Client: I have a 77-residue minibinder against a Nudix hydrolase domain-containing protein from Paraburkholderia.

The target: MKERATVICRRDDTVLFVRHRIRWPLPGGAVRANESPRQCAHRELEEETSLVAVSSAYLWQFVGFNKRHHVFIVEIADSADPQPRNEIRSCRGFVPRDIETLLVSVPTRSILELASGRRGHAWHWTTQRPRKAGSHDEHLPWQ

The starting binder: QFSKRQVERLLPEVKEALKEEGRREGPNSRIYRGFKRMIELLEKMLEAHNRGEDDIAPWEREFLKLLDYVDSDHLDR

A model of the two together, with the target as the first chain:
């Protein structure tokens, strides 16, 4: 069975998505033989968005058609800006209302549905960020 | 079934994808022609929504087939 890691990376009320052509999946990819799912999550985030994870937490796993999906929530530096890399042509943060209408891959839809069914865990978490030196509230770099 | 809001969001996104493909591969690309047809299908769905009609299923089915072709699972997610 193939192993995959998927990243939920949030800033304020938005969640980061990536796009090659049309669909907007969450960042992620296949786990290599020489790495853990957590290592894969961090590597894929950087390979697709240039973002470096400063910490991560395991949320859950599920199995779909010969693949095991490991889902991580990942923290990045407050000032970090996503930059598309490799086959990714765009990175963008979306608020929950817009996430409902995104055209996503099947695994990403499954993750979003699980998160929506656990409403207090996925769509209603709020990062309460104190104002800091060099506030970036007006700068959502992944737009 | 695609809602009006979803069709309205998709239309500019597919138009931008068409422009990107045209710049990279030219207008004779099979993917480019796929995007052109996808835009036509979205316009038909939007027109149906604007008339209050509920049956967009044939256009939606063709759109989804084209989507799997032009945006294959190369990213595998």
């Amino acid at each position: 069975m193939k192993e995959r890691a998927t990243v939920i990376c949030r800033r304020d009320d938005t969640v980061l998505f990536v796009r090659h052509r049309i669909r907007w999946p969450l960042p992620g990819g296949a786990v290599r033989a020489n790495e853990s799912p957590r290592q894969c999550a961090h590597r894929e985030l950087e390979e697709e968005t240039s973002l470096v994870a400063v910490s991560s937490a395991y949320l859950w796993q599920f199995v779909g058609f010969n693949k095991r999906h490991h889902v991580f929530i990942v923290e990045i530096a407050d000032s970090a800006d996503p930059q598309p890399r490799n086959e990714i042509r765009s990175c963008r943060g979306f608020v929950p209302r817009d996430i409902e209408t995104l055209l996503v891959s099947v695994p990403t839809r499954s993750i979003l549905e699980l998160a929506s069914g656990r409403r207090g865990h996925a769509w209603h978490w709020t990062t309460q960020r104190p104002r800091k030196a060099g506030s970036h509230d007006e700068h959502l770099p992944w737009q | 079934q695609f809602s009006k809001r979803q069709v309205e969001r998709l239309l500019p996104e597919v138009k931008e994808a068409l422009k990107e493909e045209g710049r990279r591969e030219g207008p004779n690309s099979r993917i480019y022609r796929g995007f052109k047809r996808m835009i036509e299908l979205l316009e038909k769905m939007l027109e149906a929504h604007n008339r209050g009609e509920d049956d967009i299923a044939p256009w939606e089915r063709e759109f989804l087939k084209l989507l799997d072709y032009v945006d294959s699972d190369h990213l595998d997610r």

How does it sit?

Consultant: Every structure and effect I describe is computed, not measured. On the binder's first helix, Arg5 and Arg9 pair with target Asp98, Leu10 rests on target Leu103, and Glu20 pairs with target Arg19 and Arg89. Binder Val14, Phe35 and Leu67 gather around target Ile22, while Asp68 and Asp71 form salt bridges with target Arg23 in the same loop. The binder's tail reaches target Arg4, Glu48 and Lys67. This design is our first reference, the best so far against which a mutant is compared.

Client: If H74Y+R77I were the only difference from the reference, would binding stay the same?

Consultant: Yes, about the same is predicted. In the tail, Ile77 gives up arginine's salt bridge with target Glu48 and its hydrogen bonds, and Tyr74 loses histidine's faint touch on target Glu87. Those contacts seem dispensable. A tie leaves the reference unchanged.

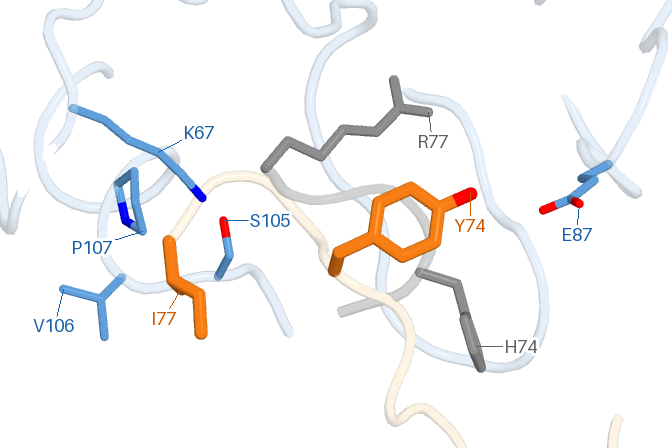
R77I and H74Y near target Glu87, Ser105 and Pro107, with the old binder overlaid on the new pose, old side chains gray, new ones orange and target residues blue. Only one of the repeated predictions is pictured each time, with dashes for its possible hydrogen bonds; the text goes by what most predictions agree on, which may be fewer bonds.

Client: True or false: E13R+R24K+I31V would favor binding.

Consultant: False; predicted binding is essentially unaffected. Glu13 hardly reached the target, whereas Arg13 packs against target Ile22 and Arg19, perhaps offset by repulsion from the latter. Lys24 drops arginine's like-charge contact with target Arg89, and position 31 still only grazes target Arg21.

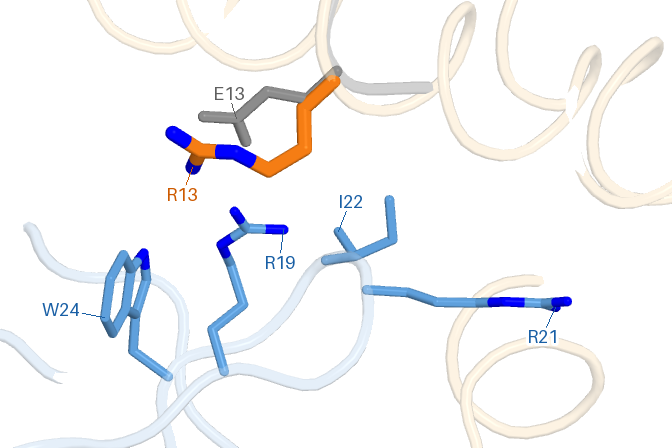
E13R near target Arg19, Ile22 and Trp24, with the old binder overlaid on the new pose.

Client: Does binding survive R24E+D76K intact?

Consultant: Yes, in the model. Glu24 removes a positive charge beside target Arg89 but forms no salt bridge. Lys76 loses aspartate's bridges to target Arg4 and Lys67, keeping only its backbone hydrogen bond to Arg4.

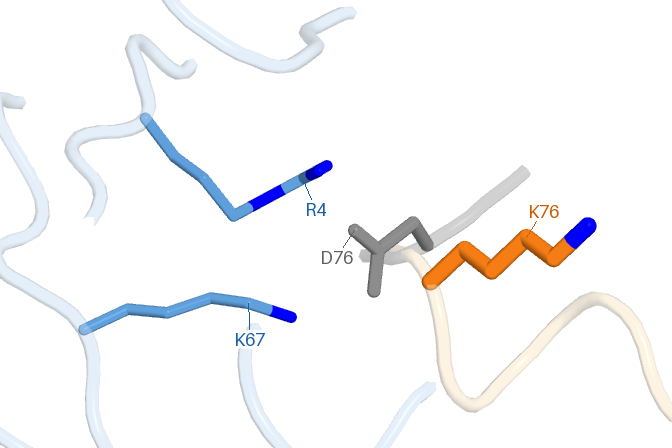
D76K beside target Arg4 and Lys67.

Client: Is the V14I+F63Y+R77F mutant worse at binding than the reference?

Consultant: Yes, it is predicted to be worse. Ile14 packs on target Ile22 as valine did, Tyr63 loses a light touch on target Leu103, and Phe77 sheds arginine's polar contacts. Binder Arg5 also loses target Asp98. Similar losses at 77 and 5 were tolerated separately, so the cause is unclear.

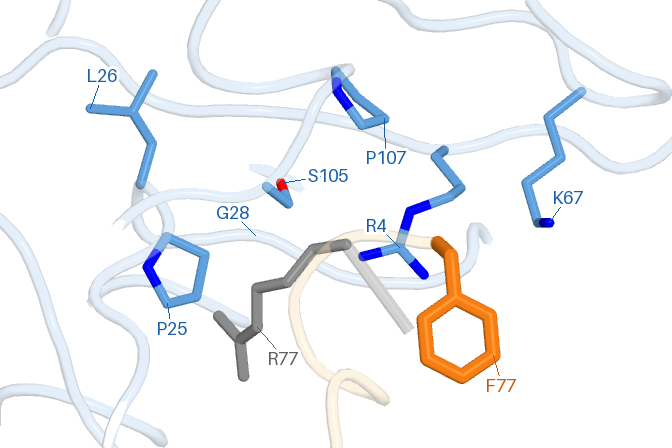
R77F near target Arg4, Lys67 and Ser105.

Client: Can the E21D+L67E+D76P mutant out-bind the reference?

Consultant: No, it is predicted to fall far short, with no reliable placement on the target. Binder Leu67 lay against target Ile22, Arg23 and Leu103, and a charge in that largely greasy spot is a plausible culprit. But Pro76 also removes salt bridges, and Asp21 shortens a side chain that brushed target Arg21.

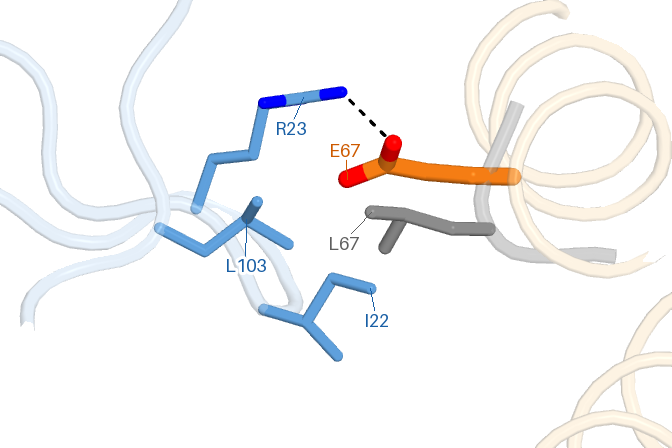
L67E with target Ile22, Arg23 and Leu103.

Client: Say whether R24Q+F35E+D71Y hurts or helps binding.

Consultant: Neither, by prediction. Gln24 leaves target Arg89, and Glu35 loses phenylalanine's packing on target Arg21 and Ile22. Tyr71 gives up aspartate's bonds to target Arg23 but lies against Arg21 and Ile22, so its ring may replace the lost one.

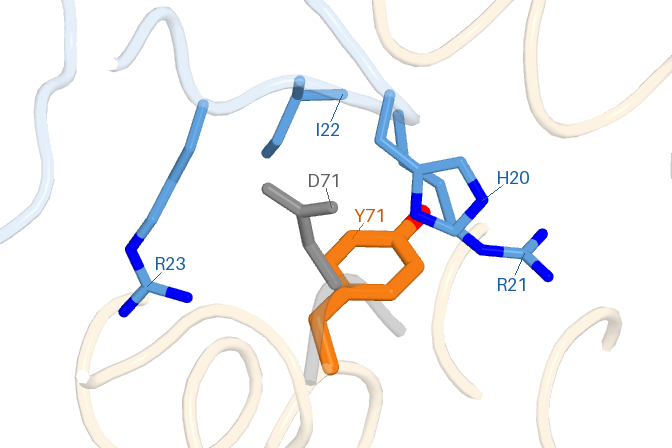
D71Y beside target Arg21, Ile22 and Arg23.

Client: With only D71Q+L75Q+R77L changed, would binding remain the same?

Consultant: No, predicted binding drops sharply, and the pose becomes uncertain. Leu75 had no stable contact, and Arg77 has been replaced before without harm. That points tentatively to Gln71, which lacks aspartate's charge for target Arg23 and has no ring to compensate.

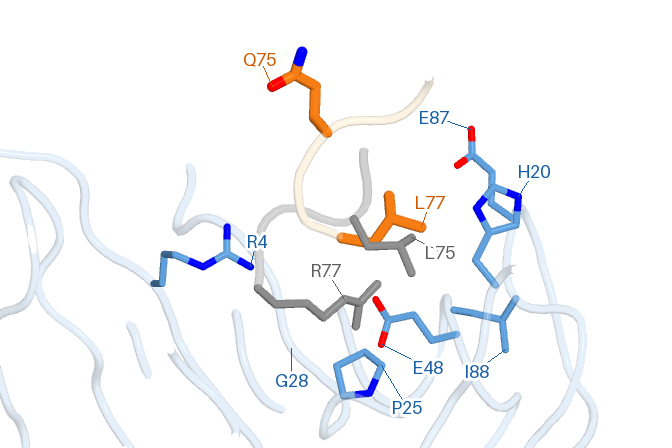
R77L and L75Q near target Arg4, Glu48 and Glu87, with the mutant overlaid on the earlier pose.

Client: True or false: E13L+V14L+D71P would favor binding.

Consultant: False; it is expected to disfavor binding strongly, leaving no trustworthy pose. Proline lacks both the charge and the backbone NH of Asp71, which bonded to target Arg23. The two leucines also alter the first helix beside target Ile22, so the blame may be shared.

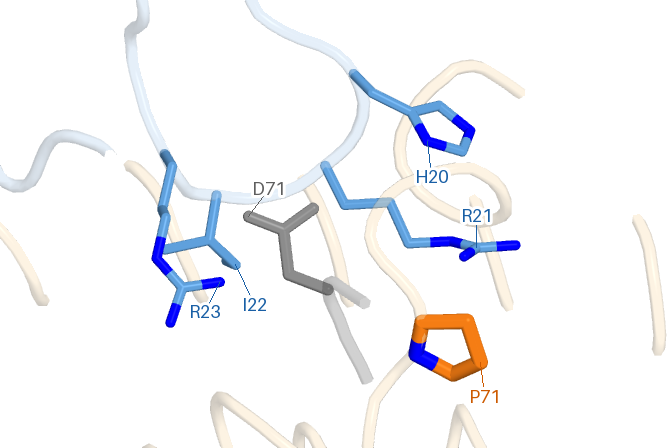
D71P near target Arg21, Ile22 and Arg23, with the mutant overlaid on the earlier pose.

Client: Does binding come through F63W+V70W intact?

Consultant: Yes, about level in the prediction. On the third helix, Trp63 packs on target Leu103, which phenylalanine only skimmed. Position 70 still bonds to target Arg21 through its backbone, which probably explains why the bulkier side chain is tolerated.

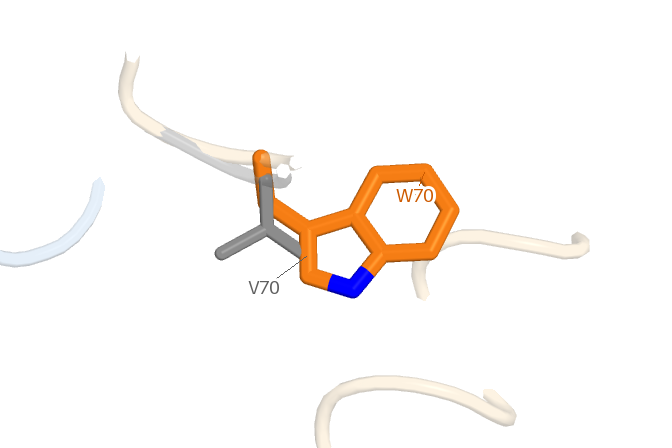
V70W, with no target residue close enough to be drawn.

Client: Is R9Q+L75R a worse binder than the reference?

Consultant: No, it is predicted to be better. Gln9 loses the salt bridge with target Asp98 but keeps the hydrogen bond to Thr101 and escapes the like charge of Arg92. Arg75 comes just within reach of target Arg23 and Ser105, while binder Asp73 and His74 settle against target His20 and Arg19. Either swap could be responsible, and both enter the new reference.

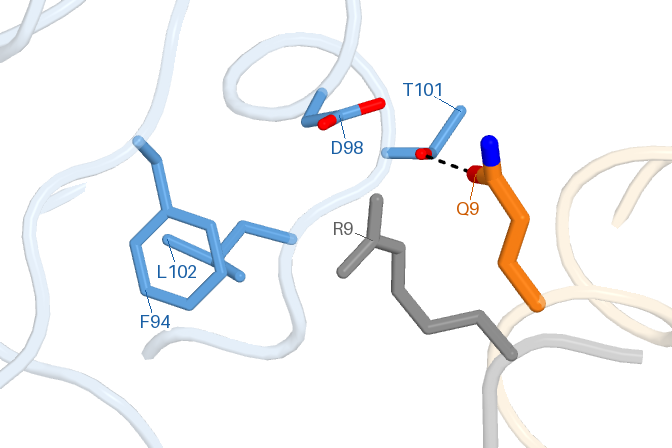
R9Q near target Asp98 and Thr101.

Client: Can E20R+D68Q out-bind that reference?

Consultant: No, it falls far short in the model, and the pose shifts. Arg20 faces target Arg89 with a like charge, where glutamate bridged both Arg19 and Arg89. Gln68 loses the salt bridge to target Arg23. Removing two acids from an arginine-rich surface is the likely problem.

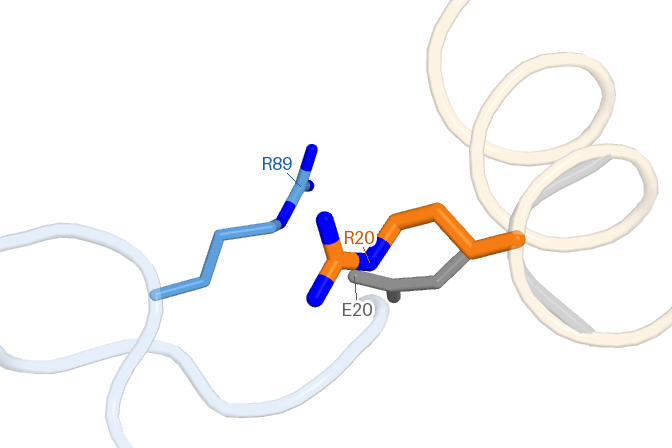
E20R beside target Arg89, with the old binder overlaid on the new pose.

Client: Does Q6K+Q9R+K44L hurt or help?

Consultant: It helps predicted binding, and all three carry forward. Lys6 still packs on target Thr101, despite nearby target Arg109. The restored Arg9 holds Thr101 as glutamine did, and Leu44 on the second helix, like lysine, makes no lasting contact. Binder Arg5 and Phe63 gain packing on target Thr101 and Leu103, which may explain the improvement.

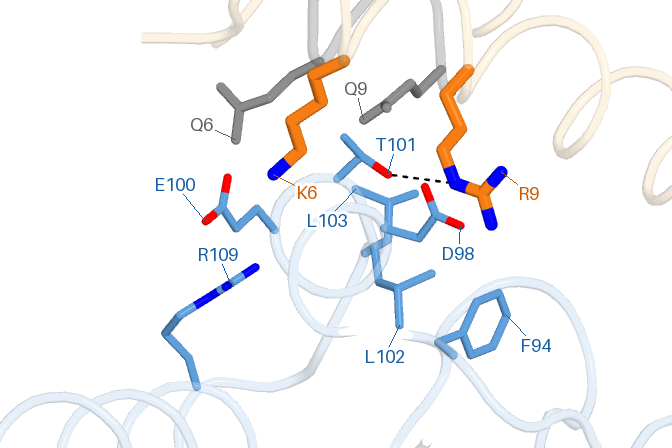
Q9R and Q6K near target Thr101, Leu103 and Arg109.

Client: If E13P+D73E were the only change, would binding hold steady?

Consultant: No, it is predicted to decrease. In this reference, Glu13 hydrogen-bonds to target Trp24 and pairs with Arg92. Proline does neither and may distort the first helix. Glu73 loses only a glancing contact with target His20, so I suspect position 13.

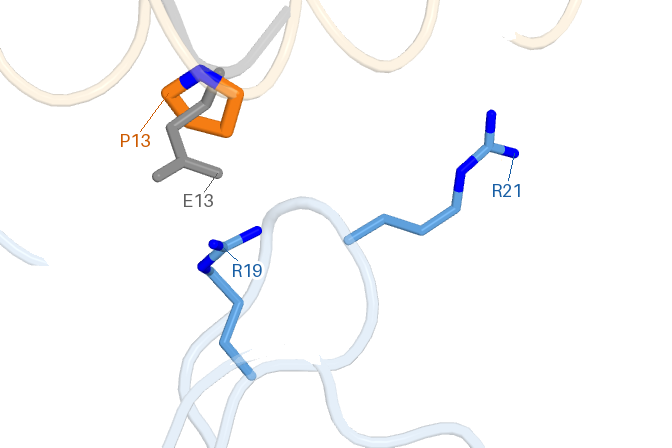
E13P near target Arg19 and Arg21, with the old binder overlaid on the new pose.

Client: True or false: I31N+D71E+R75K would favor binding.

Consultant: False; the prediction is weaker binding. Asn31 loses isoleucine's packing on target Arg21. Glu71 keeps the salt bridge with target Arg23 but trades packing on that loop for hydrogen bonds to its backbone. Neither residue at 75 holds a contact. Lost packing may be the cost.

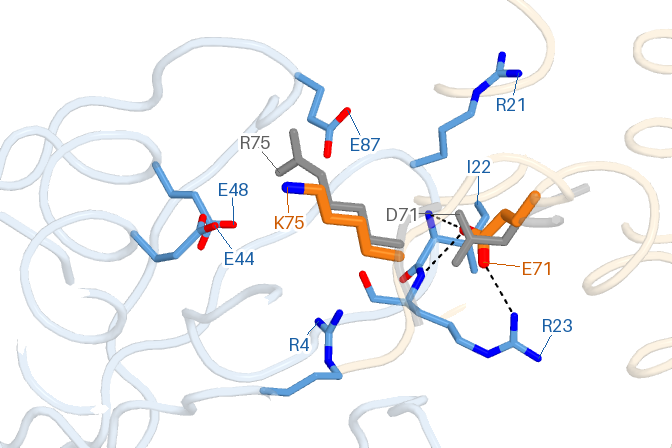
D71E and R75K near target Arg21, Ile22 and Arg23.

Client: Does binding survive L10V+E13D?

Consultant: Yes, and it is predicted to improve, so this becomes the reference. Val10 still packs on target Leu103. Asp13 keeps the hydrogen bond to target Trp24 and switches its salt bridge from Arg92 to Arg19. Binder Lys6 gains target Leu103, and Arg9 gains Phe94 and Leu102. Together, the shorter side chains may let the helix seat more snugly.

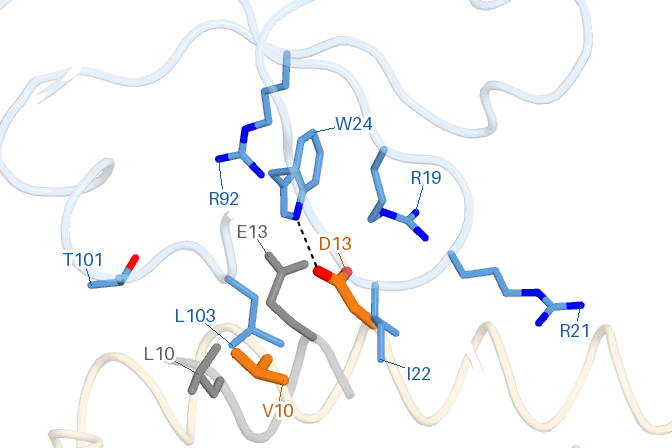
E13D and L10V near target Arg19, Trp24 and Leu103.

Client: Is the R9K+F35Y mutant worse than the reference?

Consultant: Yes, by prediction. Lys9 keeps only packing on target Thr101, losing arginine's hydrogen bond there, its salt bridge to Asp98 and its packing on Phe94 and Leu102. Tyr35 packs more firmly on target Ile22, yet binder Asp13 loses target Arg19. Positive charge alone seems insufficient at position 9.

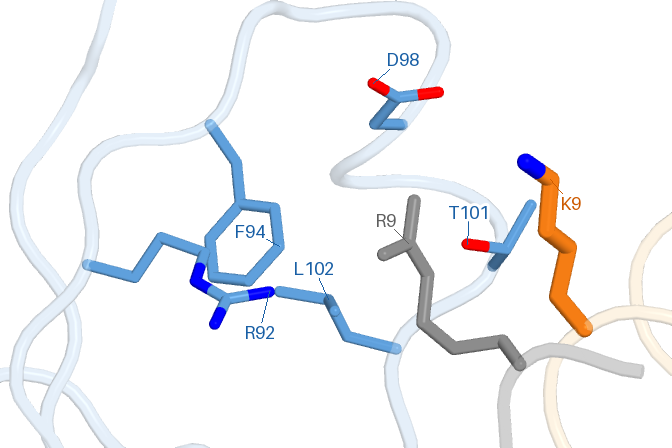
R9K near target Phe94, Asp98, Thr101 and Leu102.

Client: Can R75F+R77Y out-bind the reference?

Consultant: No, the predictions tie. Arg77 now hardly meets the target, whereas Tyr77 packs around target Phe65, Val106 and Pro107 and hydrogen-bonds to Ser110. Phe75 adds a backbone bond to target Lys67. These extra contacts bring no clear gain, perhaps because anchoring a loose tail has its own cost.

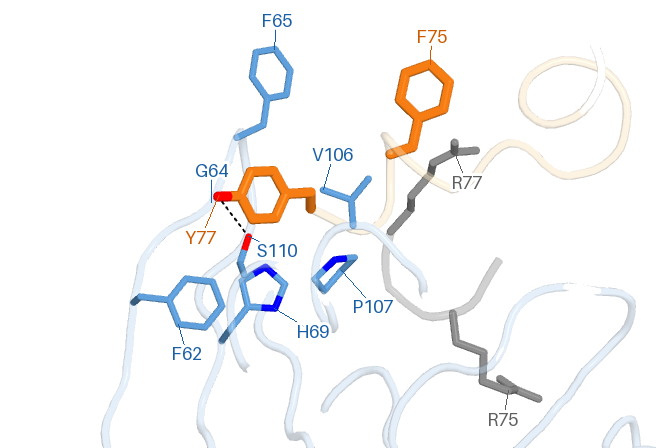
R77Y and R75F near target Phe65, Pro107 and Ser110, with the old binder overlaid on the new pose.

Client: Say whether D13A+D68E hurts or helps.

Consultant: It hurts predicted binding. Ala13 cannot make aspartate's salt bridge to target Arg19 or its hydrogen bond to Trp24. Glu68 preserves the bridge to target Arg23, so alanine is the likelier cause.

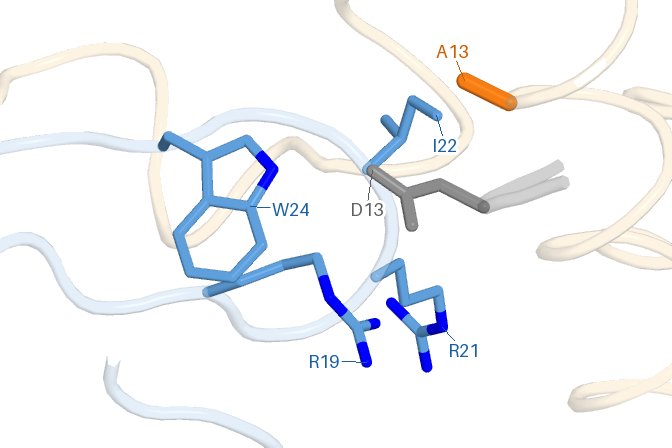
D13A near target Arg19, Ile22 and Trp24.

Client: Which design is best overall?

Consultant: The one carrying Q6K+L10V+E13D+K44L+L75R, with position 9 back at arginine. It is predicted to bind far better than the start, with a confidently modelled interface.

Its sequence: QFSKRKVERVLPDVKEALKEEGRREGPNSRIYRGFKRMIELLELMLEAHNRGEDDIAPWEREFLKLLDYVDSDHRDR

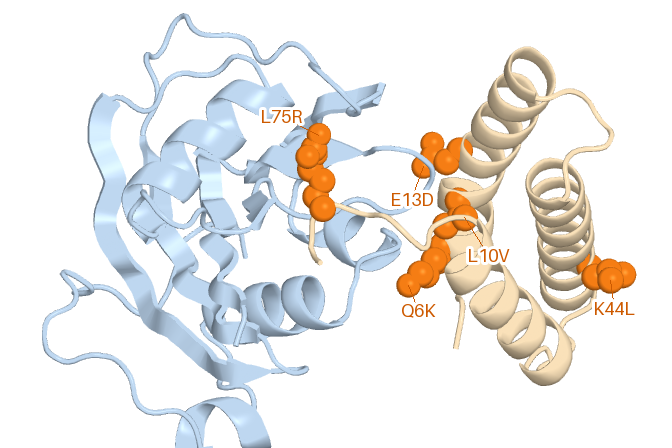
The final complex, with the target pale blue, the binder pale orange and side chains that differ from the start as orange spheres.

Client: So what does this target want from a binder?

Consultant: The predictions favor acids facing its arginines: binder Asp13 at target Arg19 and Trp24, Glu16 and Glu20 at Arg89, and Asp68 and Asp71 at Arg23. They favor nonpolar side chains at binder positions 10, 14, 63 and 67, covering target Ile22 and Leu103. Around target Asp98 and Thr101, they favor binder Arg5, Lys6 and a hydrogen-bonding residue at 9, arginine or glutamine.

They disfavor mutants with a charge at 67, arginine at 20 alongside glutamine at 68, lysine at 9, proline, leucine or alanine at 13, and glutamine, proline or glutamate at 71. Position 24 and the last two residues are more forgiving. Since the swaps always come in groups, each single-position preference remains an inference.